An aspartate on one helix of the target, an antibiotic biosynthesis monooxygenase from Sphingomonadaceae, lay at the heart of this binding site, where a cluster of acidic side chains met a hydrophobic patch. The binder was an antibody Fv. All structures and binding outcomes described here were estimated by computation, and none was measured.

Target sequence: MKIVIARAQVISDMREVFVGAAGACVAATRREPGCLAYDMYESLTEPGVFVAVEQWESEVAIDAHFLLPHTAAFLETAARCVTTPPLIEEYEASERRVR

Starting design: VH: QVQLVESGGGLVKPGGSLRLSCAASGFTISRHWMNWVRQAPGKGLEWVGRISRESGTITTDHAAPVKGRFAISRDDSENTLYLQMNSLKTEDTAVYYCTTKLRDYIFFLAIFRFVWGQGTMVTVSS VL: DIQMTQSPSSLSASVGDRVTITCRAGQSVGLMLNWYQQKPGKAPKLLIYAANKLQSGVPSRFSGSGSGTDFTLTISSLQREDFATYYCQQFYKPYSFGGGTKVEIK

Folding the sequences together gives this model.
């Protein structure tokens, strides 16, 4: 199982544009084969800092996600909304437990 | 520049052994799945095997014809992939390529690069 | 192991012809399919990746289409340098390749 954490700083004037595009991307991504969980969050202490938290069955599911039109549409919009390139971290998880 | 260079090919008798090397530059091999692909003279391309990226557990997969005879490893300090070939057969005669898929980010754009070496020839003959 | 069935195995064509090559996967590979060109004595050259994306430096007469199990490589107007063997390759699971299509001068 793969975990992806992506962090970006959104330009304050672009927040509504970013949130709208992010919501559409979340809805579409949750329907993808191999997507176990996908959502985006804003930091409570750093306004405009957004974090995507993603869980995928495999690396190939992530690759497929990046090839889909809704992902491309979101990334194109997000590029206009951020101050710097996003920090993207990928983790291999051996086990998921629901407590 | 991203590059893969194979070496170590040559003539070997049936039953013999040979170790191929694949030197990488422009990226770190331990961060990617690395593959071996071969092509017999006048034939198509055939996947041989792969080694997983570094993630605590390292796994390898091999095509059925080479399973148990070939072993894939890497040396992270030398940024080099290896294919150990044992119990060689005449049907193992081929050009051997190393290849990988890189998922990279240019700003927000995710791009895939498919990198191939030039190949090294292995001839298994009496 | 995903079987890749490529057709035709060979074809003859003239400069300027439209050429179409097909590839069928034994199970869905989504968009995870590449097309390669290979000339004798050379490593495979990537033409199309992810079903329909043109590799940098490849002429626009090359195009790819399809998804899931059925894929097509099209050369809109064949040139002298396009006489070669073409392979499809899936990268959804451990790699597998089509049998190749040799394009020859008529």
């Amino acid at each position: 199982m793969k975990i992806v954490i992506a962090r970006a700083q959104v330009i304050s004037d672009m927040r509504e544009v970013f949130v709208g595009a992010a919501g559409a991307c979340v809805a579409a991504t949750r329907r993808e084969p191999g997507c176990l969980a996908y959502d985006m969050y804003e930091s409570l202490t750093e306004p405009g800092v957004f974090v995507a938290v993603e869980q995928w069955e495999s690396e190939v599911a992530i690759d497929a996600h990046f090839l889909l039109p809704h992902t491309a549409a979101f990334l194109e919009t997000a590029a206009r909304c951020v101050t710097t390139p996003p920090l993207i971290e990928e983790y291999e998880a051996s086990e998921r437990r629901v407590r | 520049q991203v590059q893969l260079v194979e070496s170590g090919g040559g003539l070997v008798k049936p039953g013999g052994s040979l170790r191929l090397s694949c030197a990488a530059s422009g990226f770190t091999i331990s961060r990617h799945w690395m593959n071996w692909v071969r092509q017999a003279p006048g034939k198509g391309l055939e996947w041989v095997g792969r080694i997983s990226r570094e993630s605590g557990t390292i796994t390898t997969d091999h095509a059925a014809p080479v399973k148990g005879r070939f072993a894939i490893s890497r040396d992270d300090s030398e940024n080099t992939l290896y294919l150990q070939m044992n119990s060689l057969k005449t049907e193992d005669t081929a050009v051997y390529y190393c290849t990988t898929k890189l998922r990279d980010y240019i700003f927000f754009l995710a791009i895939f690069r498919f990198v191939w070496g030039q190949g090294t020839m292995v001839t298994v003959s009496s | 192991d995903i079987q890749m069935t490529q057709s035709p195995s060979s074809l003859s064509a003239s400069v300027g012809d439209r050429v179409t090559i097909t590839c069928r996967a034994g199970q869905s590979v989504g968009l995870m399919l590449n097309w390669y060109q290979q000339k004798p004595g050379k490593a495979p050259k990537l033409l199309i990746y992810a079903a329909n994306k043109l590799q940098s430096g490849v002429p626009s007469r090359f195009s790819g289409s399809g998804s899931g199990t059925d894929f097509t490589l099209t050369i809109s107007s064949l040139q002298r340098e396009d006489f070669a063997t073409y392979y499809c390759q899936q990268f959804y699971k451990p790699y597998s390749f089509g049998g190749g299509t040799k394009v020859e001068i008529k």

Heavy- and light-chain residues carry the prefixes H: and L:, and target residues have none. Numbering is sequential along each chain, rather than following an antibody scheme.

In the starting model, that aspartate, Asp63, formed salt bridges with H:Lys101 and H:Arg103 of CDR-H3. Hydrophobic side chains from the same loop spread over Phe66, Leu67 and a surface running from Leu75 to Ile88. The light chain covered Val60, Ala64 and Leu67, while CDR-H2 reached the strand bearing Glu92.

The first variant, L:F91E in CDR-L3, ranked far worse than the starting design. L:Phe91 had only grazed Val60 and Leu67, yet with glutamate in its place the complex could not be modelled reliably. A negative charge close to these hydrophobic residues and to Asp63 was a plausible cause, as was the loss of the ring.

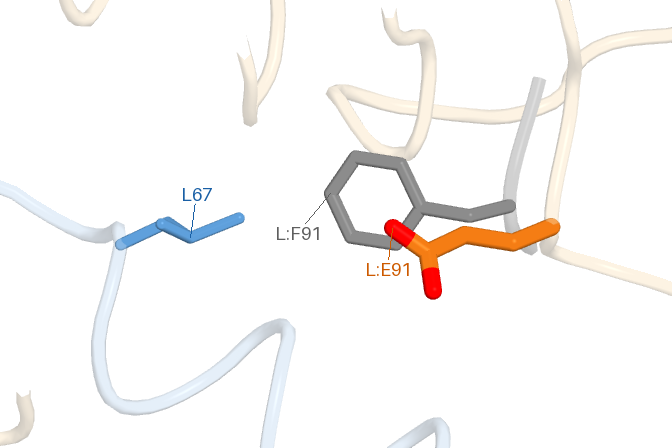
L:F91E is shown beside Leu67, with the old side chain in gray, the new one in orange and the target in blue. These views use one predicted model apiece and draw its polar contacts as dashes; the text follows the consensus of the predictions, so the two can differ.

Combining L:L31Q with L:F91L also gave a much lower predicted affinity. L:Leu31 in CDR-L1 had rested against Leu67, so this variant made one partner of that residue polar while removing the aromatic ring from another. No dependable binding geometry emerged, and the effects of the two substitutions could not be separated.

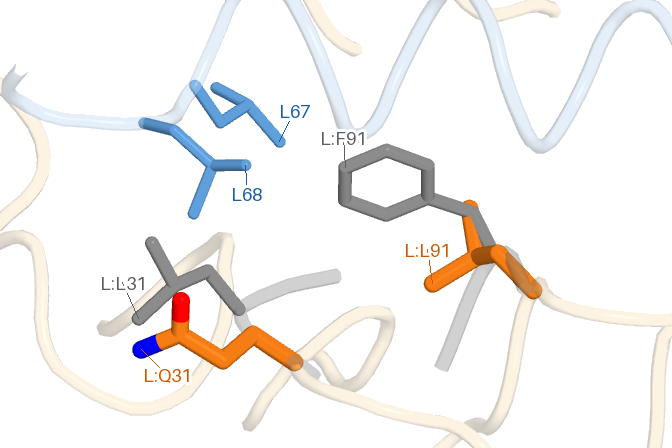
L:L31Q and L:F91L are shown with target residues Leu67 and Leu68.

L:L31I left predicted affinity about the same. Isoleucine kept the contact with Leu67 and also reached Leu68. Elsewhere, H:Phe107 gained contact with Val82, H:Phe112 with Phe66 and L:Lys53 with Leu67, while L:Tyr92 lost Val60. Exchanging one aliphatic shape for another apparently rearranged the packing without improving it, and the starting design was retained.

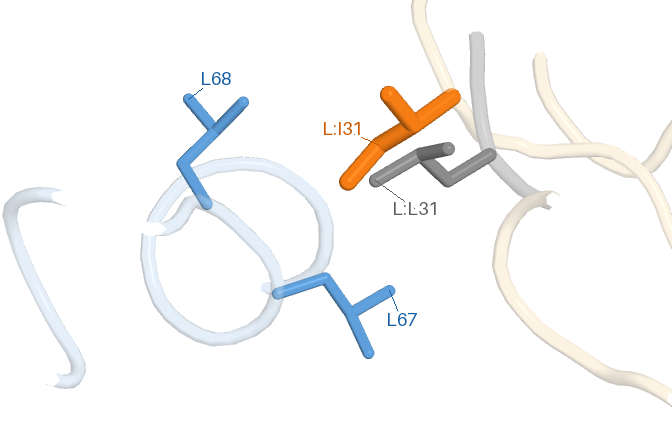
L:L31I appears next to Leu67 and Leu68 of the target.

L:F91W was computed to be favorable, and this variant became the best design so far. Where phenylalanine had scarcely reached the target, tryptophan packed against Asp63 and Leu67. The heavy chain also gained contacts: H:Arg53 formed a salt bridge with Glu92, and H:Lys101 formed one with Glu59 while packing on Asp63. The larger ring probably filled space against the helix and may have helped seat both chains. Subsequent variants were built on this design.

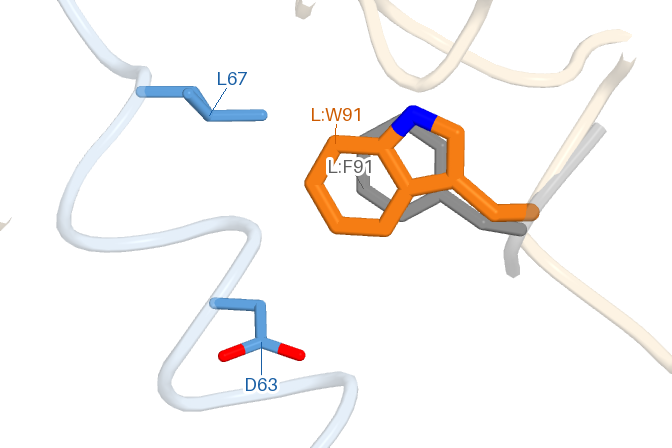
L:F91W is drawn with the helix residues Asp63 and Leu67.

With L:M32F in CDR-L1, the Fv was expected to be a weaker binder than the best design so far. Phenylalanine touched the same residues as methionine, namely Val60, Asp63, Ala64 and Leu67, but L:Trp91 lost its contact with Leu67. Methionine can bend to follow a helix surface, and a rigid ring may have fitted this space less comfortably.

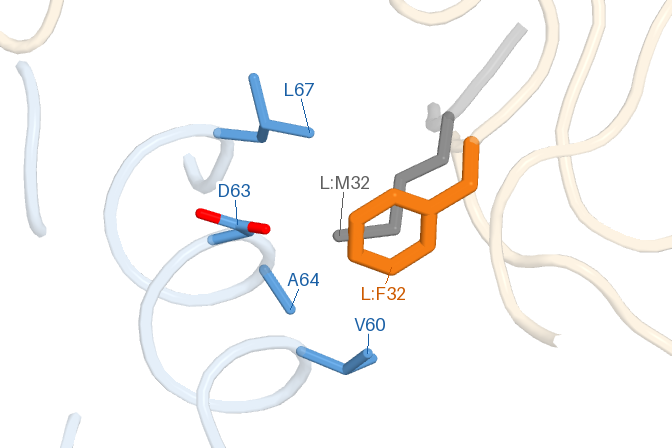
L:M32F is shown against Val60, Asp63, Ala64 and Leu67.

A variant pairing H:S55D with L:M32F likewise ranked worse. In CDR-H2, aspartate preserved the packing of H:Ser55 on Glu92 but brought like charges close together. L:Phe32 again kept the contacts of methionine, this time without L:Trp91 losing Leu67. Since L:M32F had been unfavorable alone, the result said little about the aspartate itself.

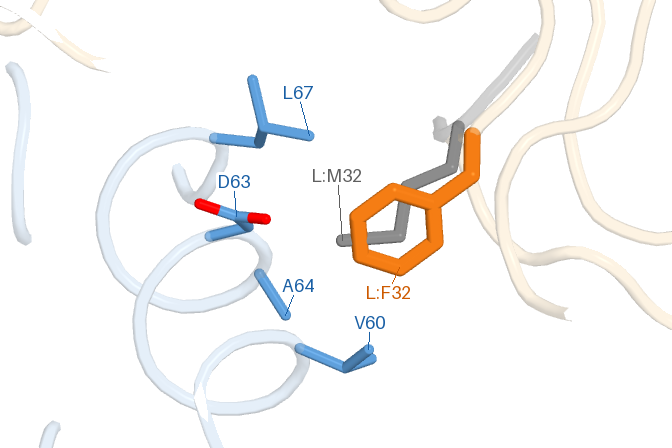
The L:M32F substitution of this pair is shown with Val60, Asp63, Ala64 and Leu67.

H:Y105L in CDR-H3 was predicted to be tolerated, with no gain, and was not kept. H:Tyr105 had packed on Phe66 and Ile88 and hydrogen-bonded to Glu90, whereas leucine retained only Ile88. The salt bridges from H:Arg53 to Glu92 and from H:Arg103 to Glu59 also disappeared, as did the contact of H:Phe107 with Ala79. The contacts did not explain why these losses cost so little.

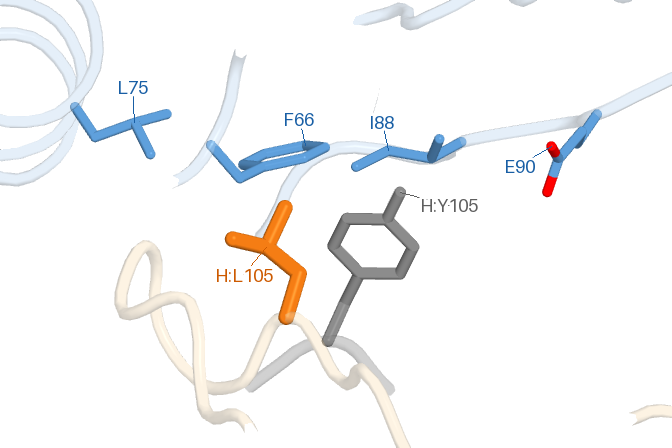
H:Y105L is drawn among Phe66, Leu75, Ile88 and Glu90.

At the same position, H:Y105S lowered predicted affinity. Serine made no lasting contact with the target, and H:Lys101 stopped packing on Asp63. Taken with the leucine result, this suggested that hydrophobic bulk sufficient to reach Ile88 mattered more here than a hydroxyl group.

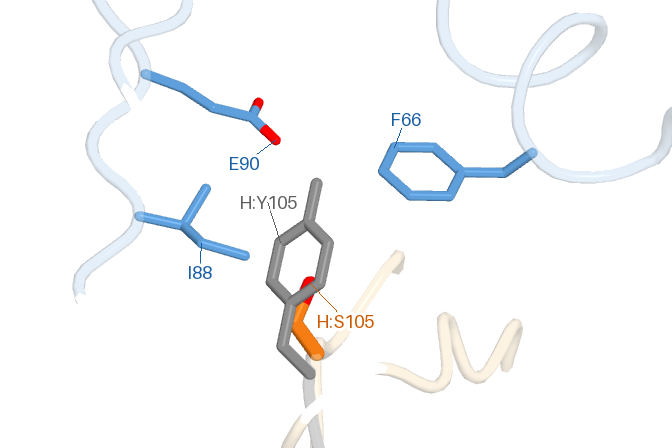
H:Y105S is shown with Phe66, Ile88 and Glu90.

H:R103Y was computed to be unfavorable. H:Arg103 had formed salt bridges with Glu59, Asp63 and Glu90 while lying against Ile62, and tyrosine merely packed on Phe66. H:Lys101 also lost its bridge to Glu59 and its packing on Asp63, and H:Tyr105 lost its bond to Glu90. A hydrogen bond from H:Trp33 to Glu59 and contact between H:Phe108 and Pro85 appeared but did not compensate. The acidic cluster seemed to call for a positive charge that a neutral ring could not supply.

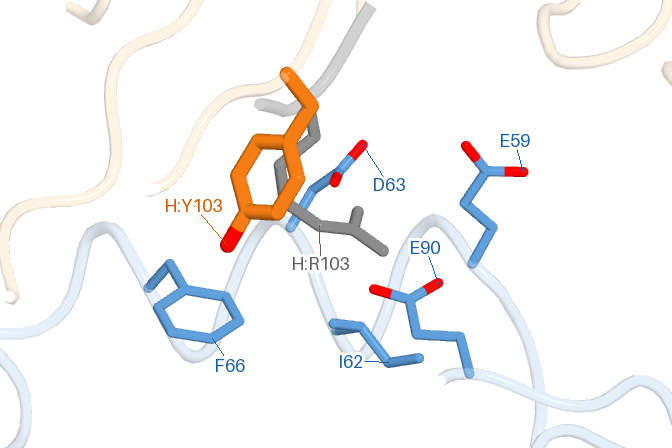
H:R103Y appears with Glu59, Ile62, Asp63, Phe66 and Glu90.

The H:F107N variant ranked about level with the best design so far and did not replace it. H:Phe107 had lain across Ala79, Val82, Thr84 and Pro85, while asparagine only brushed Pro85. Although the ring looked well engaged, its packing on this largely loop-formed surface apparently contributed little.

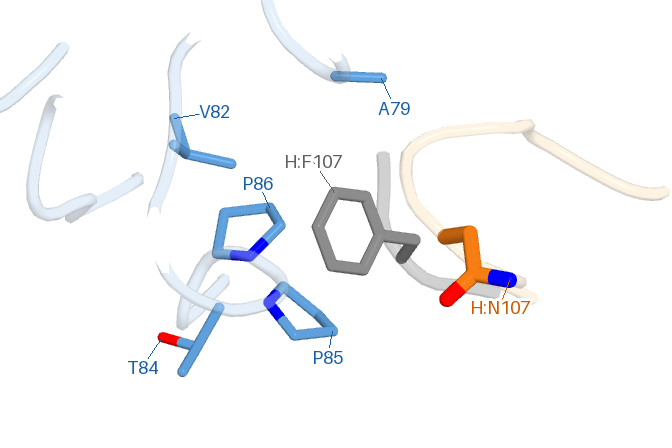
H:F107N is shown near Ala79, Val82, Thr84, Pro85 and Pro86.

Together, H:F107Y and H:F112H were predicted to be damaging. H:Tyr107 kept Ala79, Thr84 and Pro85 but lost Val82. H:Phe112 had packed on Asp63, Phe66 and Leu67, whereas histidine hydrogen-bonded to Asp63, stayed on Leu67 and gave up Phe66. The earlier tolerance at H:107 made the more polar ring at H:112 the likelier cause, though this variant did not isolate it.

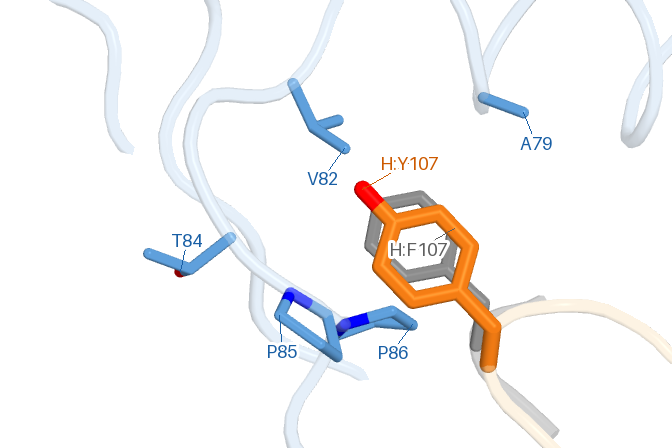
The H:F107Y substitution of this pair is drawn with Ala79, Val82, Thr84, Pro85 and Pro86.

Predicted affinity was far lower for H:R103T combined with L:L31T. The model could not place this variant on the target with confidence, so its contacts were unknown. Threonine is short and uncharged, and could not have reproduced the salt bridges of H:Arg103, while at L:31 it offered less hydrophobic surface to Leu67. Either change, or both, could have been responsible.

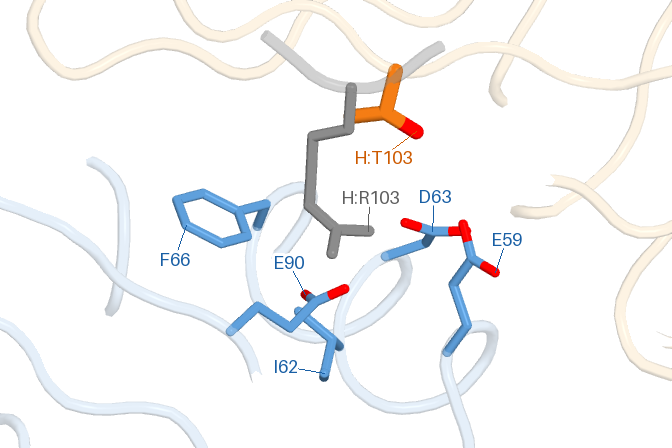
The H:R103T substitution of this pair is shown with Glu59, Ile62, Asp63, Phe66 and Glu90.

L:W91L was expected to give a much weaker binder. It removed the indole that had packed on Asp63 and Leu67, and no reliable arrangement of the complex was found. Here leucine was tested at L:91 without a second substitution, indicating that hydrophobicity alone was insufficient. Across glutamate, leucine, phenylalanine and tryptophan, the pattern pointed to a need for a broad aromatic side chain.

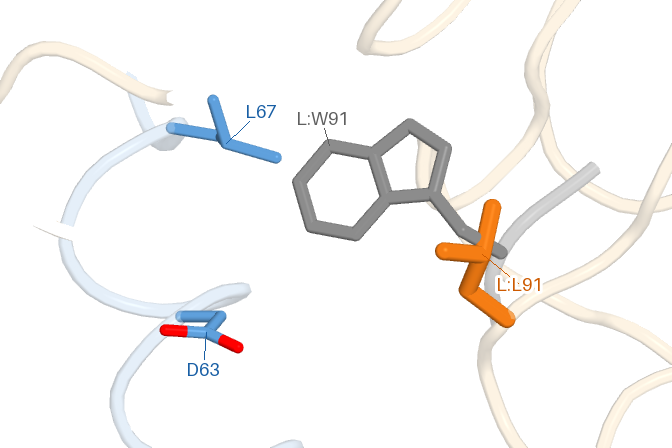
L:W91L appears beside Asp63 and Leu67.

H:F112Y ranked worse than the best design so far. Tyrosine hydrogen-bonded to Asp63 and still packed against it, but the contacts of phenylalanine with Phe66 and Leu67 were gone. As with histidine, a polar bond came at the expense of hydrophobic packing. This was probably a poor trade, because polar groups must give up bonds to water before pairing with each other.

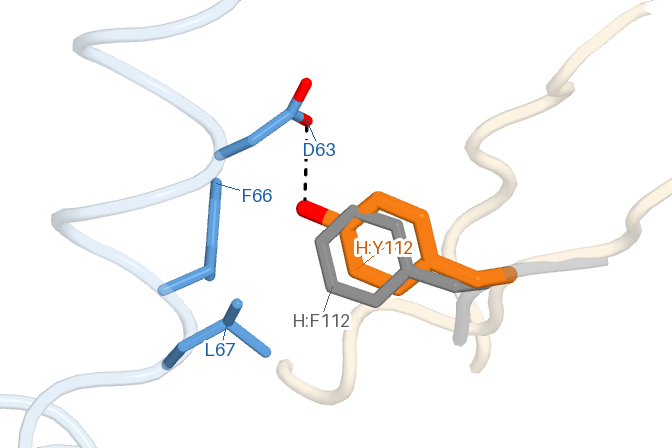
H:F112Y is drawn with Asp63, Phe66 and Leu67.

The combination of H:F107K and H:F108V was computed to be roughly neutral and was not carried forward. Lysine gave up the packing of H:Phe107 and only skimmed Pro85 and Pro86. Valine kept the contacts of H:Phe108 with Leu75, Ala79 and Pro86 but lost Ala78 and Val82. The bridges from H:Arg53 to Glu92 and from H:Arg103 to Glu59 were also lost. This stretch of CDR-H3 seemed not to depend on aromatic rings, although the contacts alone would have suggested a penalty.

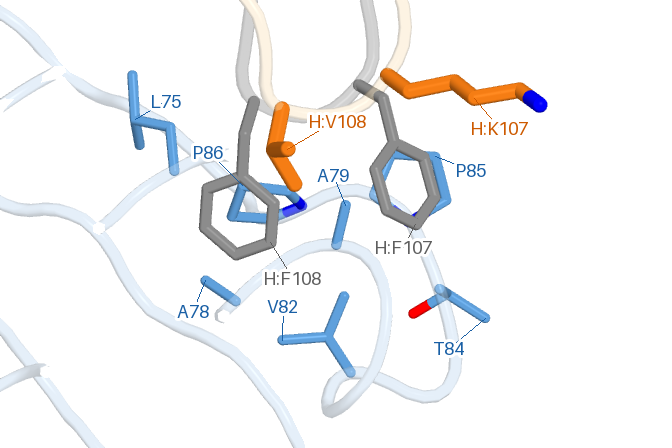
H:F107K and H:F108V are shown with target residues including Leu75, Ala79, Val82, Pro85 and Pro86.

H:R53L with H:S55D was predicted to be advantageous, giving a new best design so far. H:Arg53 had formed salt bridges with Glu59 and Glu92 but also sat near the positive charge of Lys2, whereas leucine simply packed on Glu92. H:Asp55 hydrogen-bonded to the backbone of Met1 and made a backbone hydrogen bond with Glu92, despite lying near that residue's negative charge. In CDR-H1, H:Trp33 gained packing on Glu59 and Val60. Relief of the repulsion with Lys2 and new bonds to the strands may have outweighed the lost bridges. Neither substitution was tested alone, so the credit belonged to the pair, and both were kept.

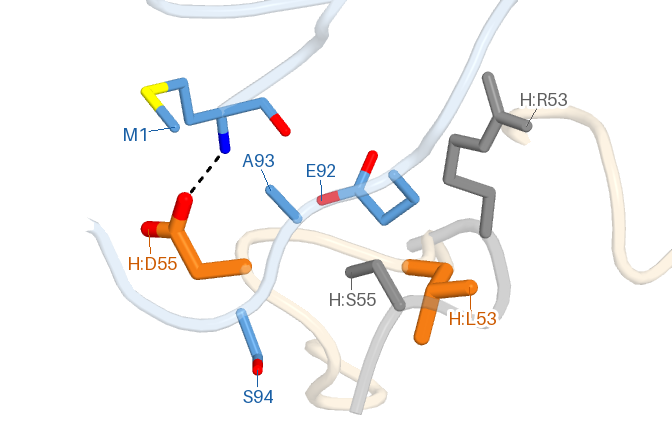
H:R53L and H:S55D are shown with Met1, Glu92, Ala93 and Ser94, with the old binder laid onto the new pose.

On this new background, L:L31K made no appreciable difference to predicted affinity and was set aside. Leucine had packed on Leu67, while lysine made only glancing contact with it. Together with the isoleucine result, this suggested that close packing from L:31 was a minor part of the interface.

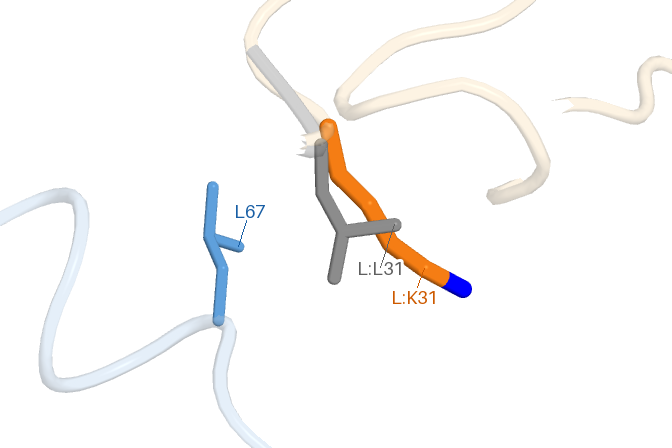
L:L31K appears next to target residue Leu67.

H:A110V in CDR-H3 raised predicted affinity and was adopted. Alanine and valine both packed on Phe66, so the gain involved no new partner. The extra methyl groups of valine probably filled the space against that ring more completely, improving an existing hydrophobic contact.

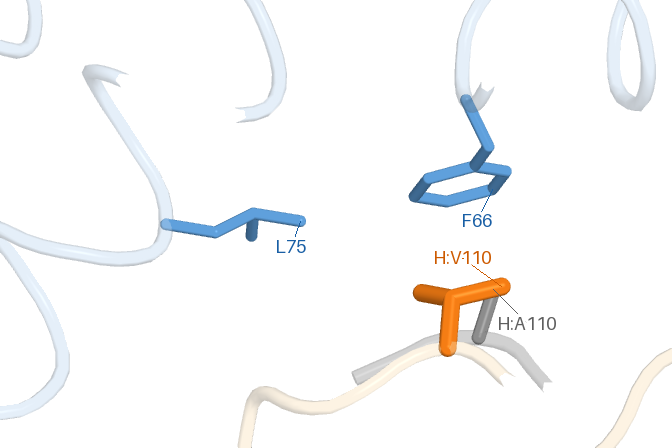
H:A110V is drawn with Phe66 and Leu75.

The best design overall carried L:F91W, H:R53L, H:S55D and H:A110V. It ranked far better than the starting design, and its interface was predicted with confidence.

Final design: VH: QVQLVESGGGLVKPGGSLRLSCAASGFTISRHWMNWVRQAPGKGLEWVGRISLEDGTITTDHAAPVKGRFAISRDDSENTLYLQMNSLKTEDTAVYYCTTKLRDYIFFLVIFRFVWGQGTMVTVSS VL: DIQMTQSPSSLSASVGDRVTITCRAGQSVGLMLNWYQQKPGKAPKLLIYAANKLQSGVPSRFSGSGSGTDFTLTISSLQREDFATYYCQQWYKPYSFGGGTKVEIK

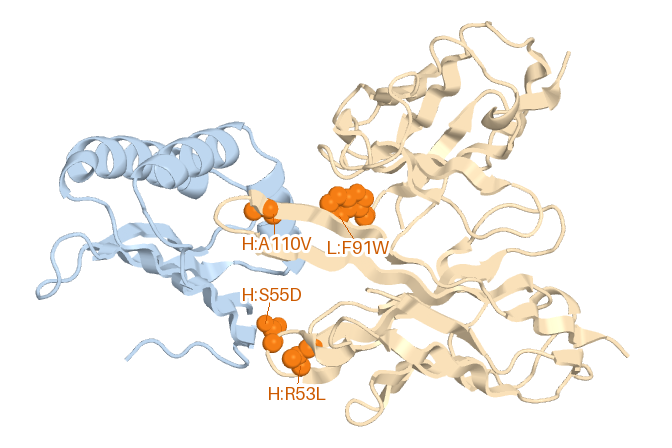
The whole final complex is shown with the target in pale blue, the binder in pale orange and the side chains that differ from the start as orange spheres.

The predictions favored a binder that met both the charged and the hydrophobic character of the helix around Asp63. On the charged side, H:Arg103 and H:Lys101 paired with Glu59 and Asp63, and the arginine also reached Glu90. Around Phe66 and Leu67, the preferred side chains were a large aromatic at L:91, ideally tryptophan, a flexible methionine at L:32, phenylalanine at H:112 and valine rather than alanine at H:110. H:105 appeared to need enough hydrophobic bulk to reach Ile88. At the strands bearing Met1 and Glu92, H:Leu53 and H:Asp55 were favored as a pair. L:31, H:107 and, on thinner evidence, H:108 allowed more freedom.

The changes to avoid, according to the same predictions, were a nonaromatic residue at L:91, loss of the positive charge at H:103, a rigid ring at L:32, a small polar residue at H:105, and a polar ring at H:112 that gained a hydrogen bond to Asp63 by giving up hydrophobic packing.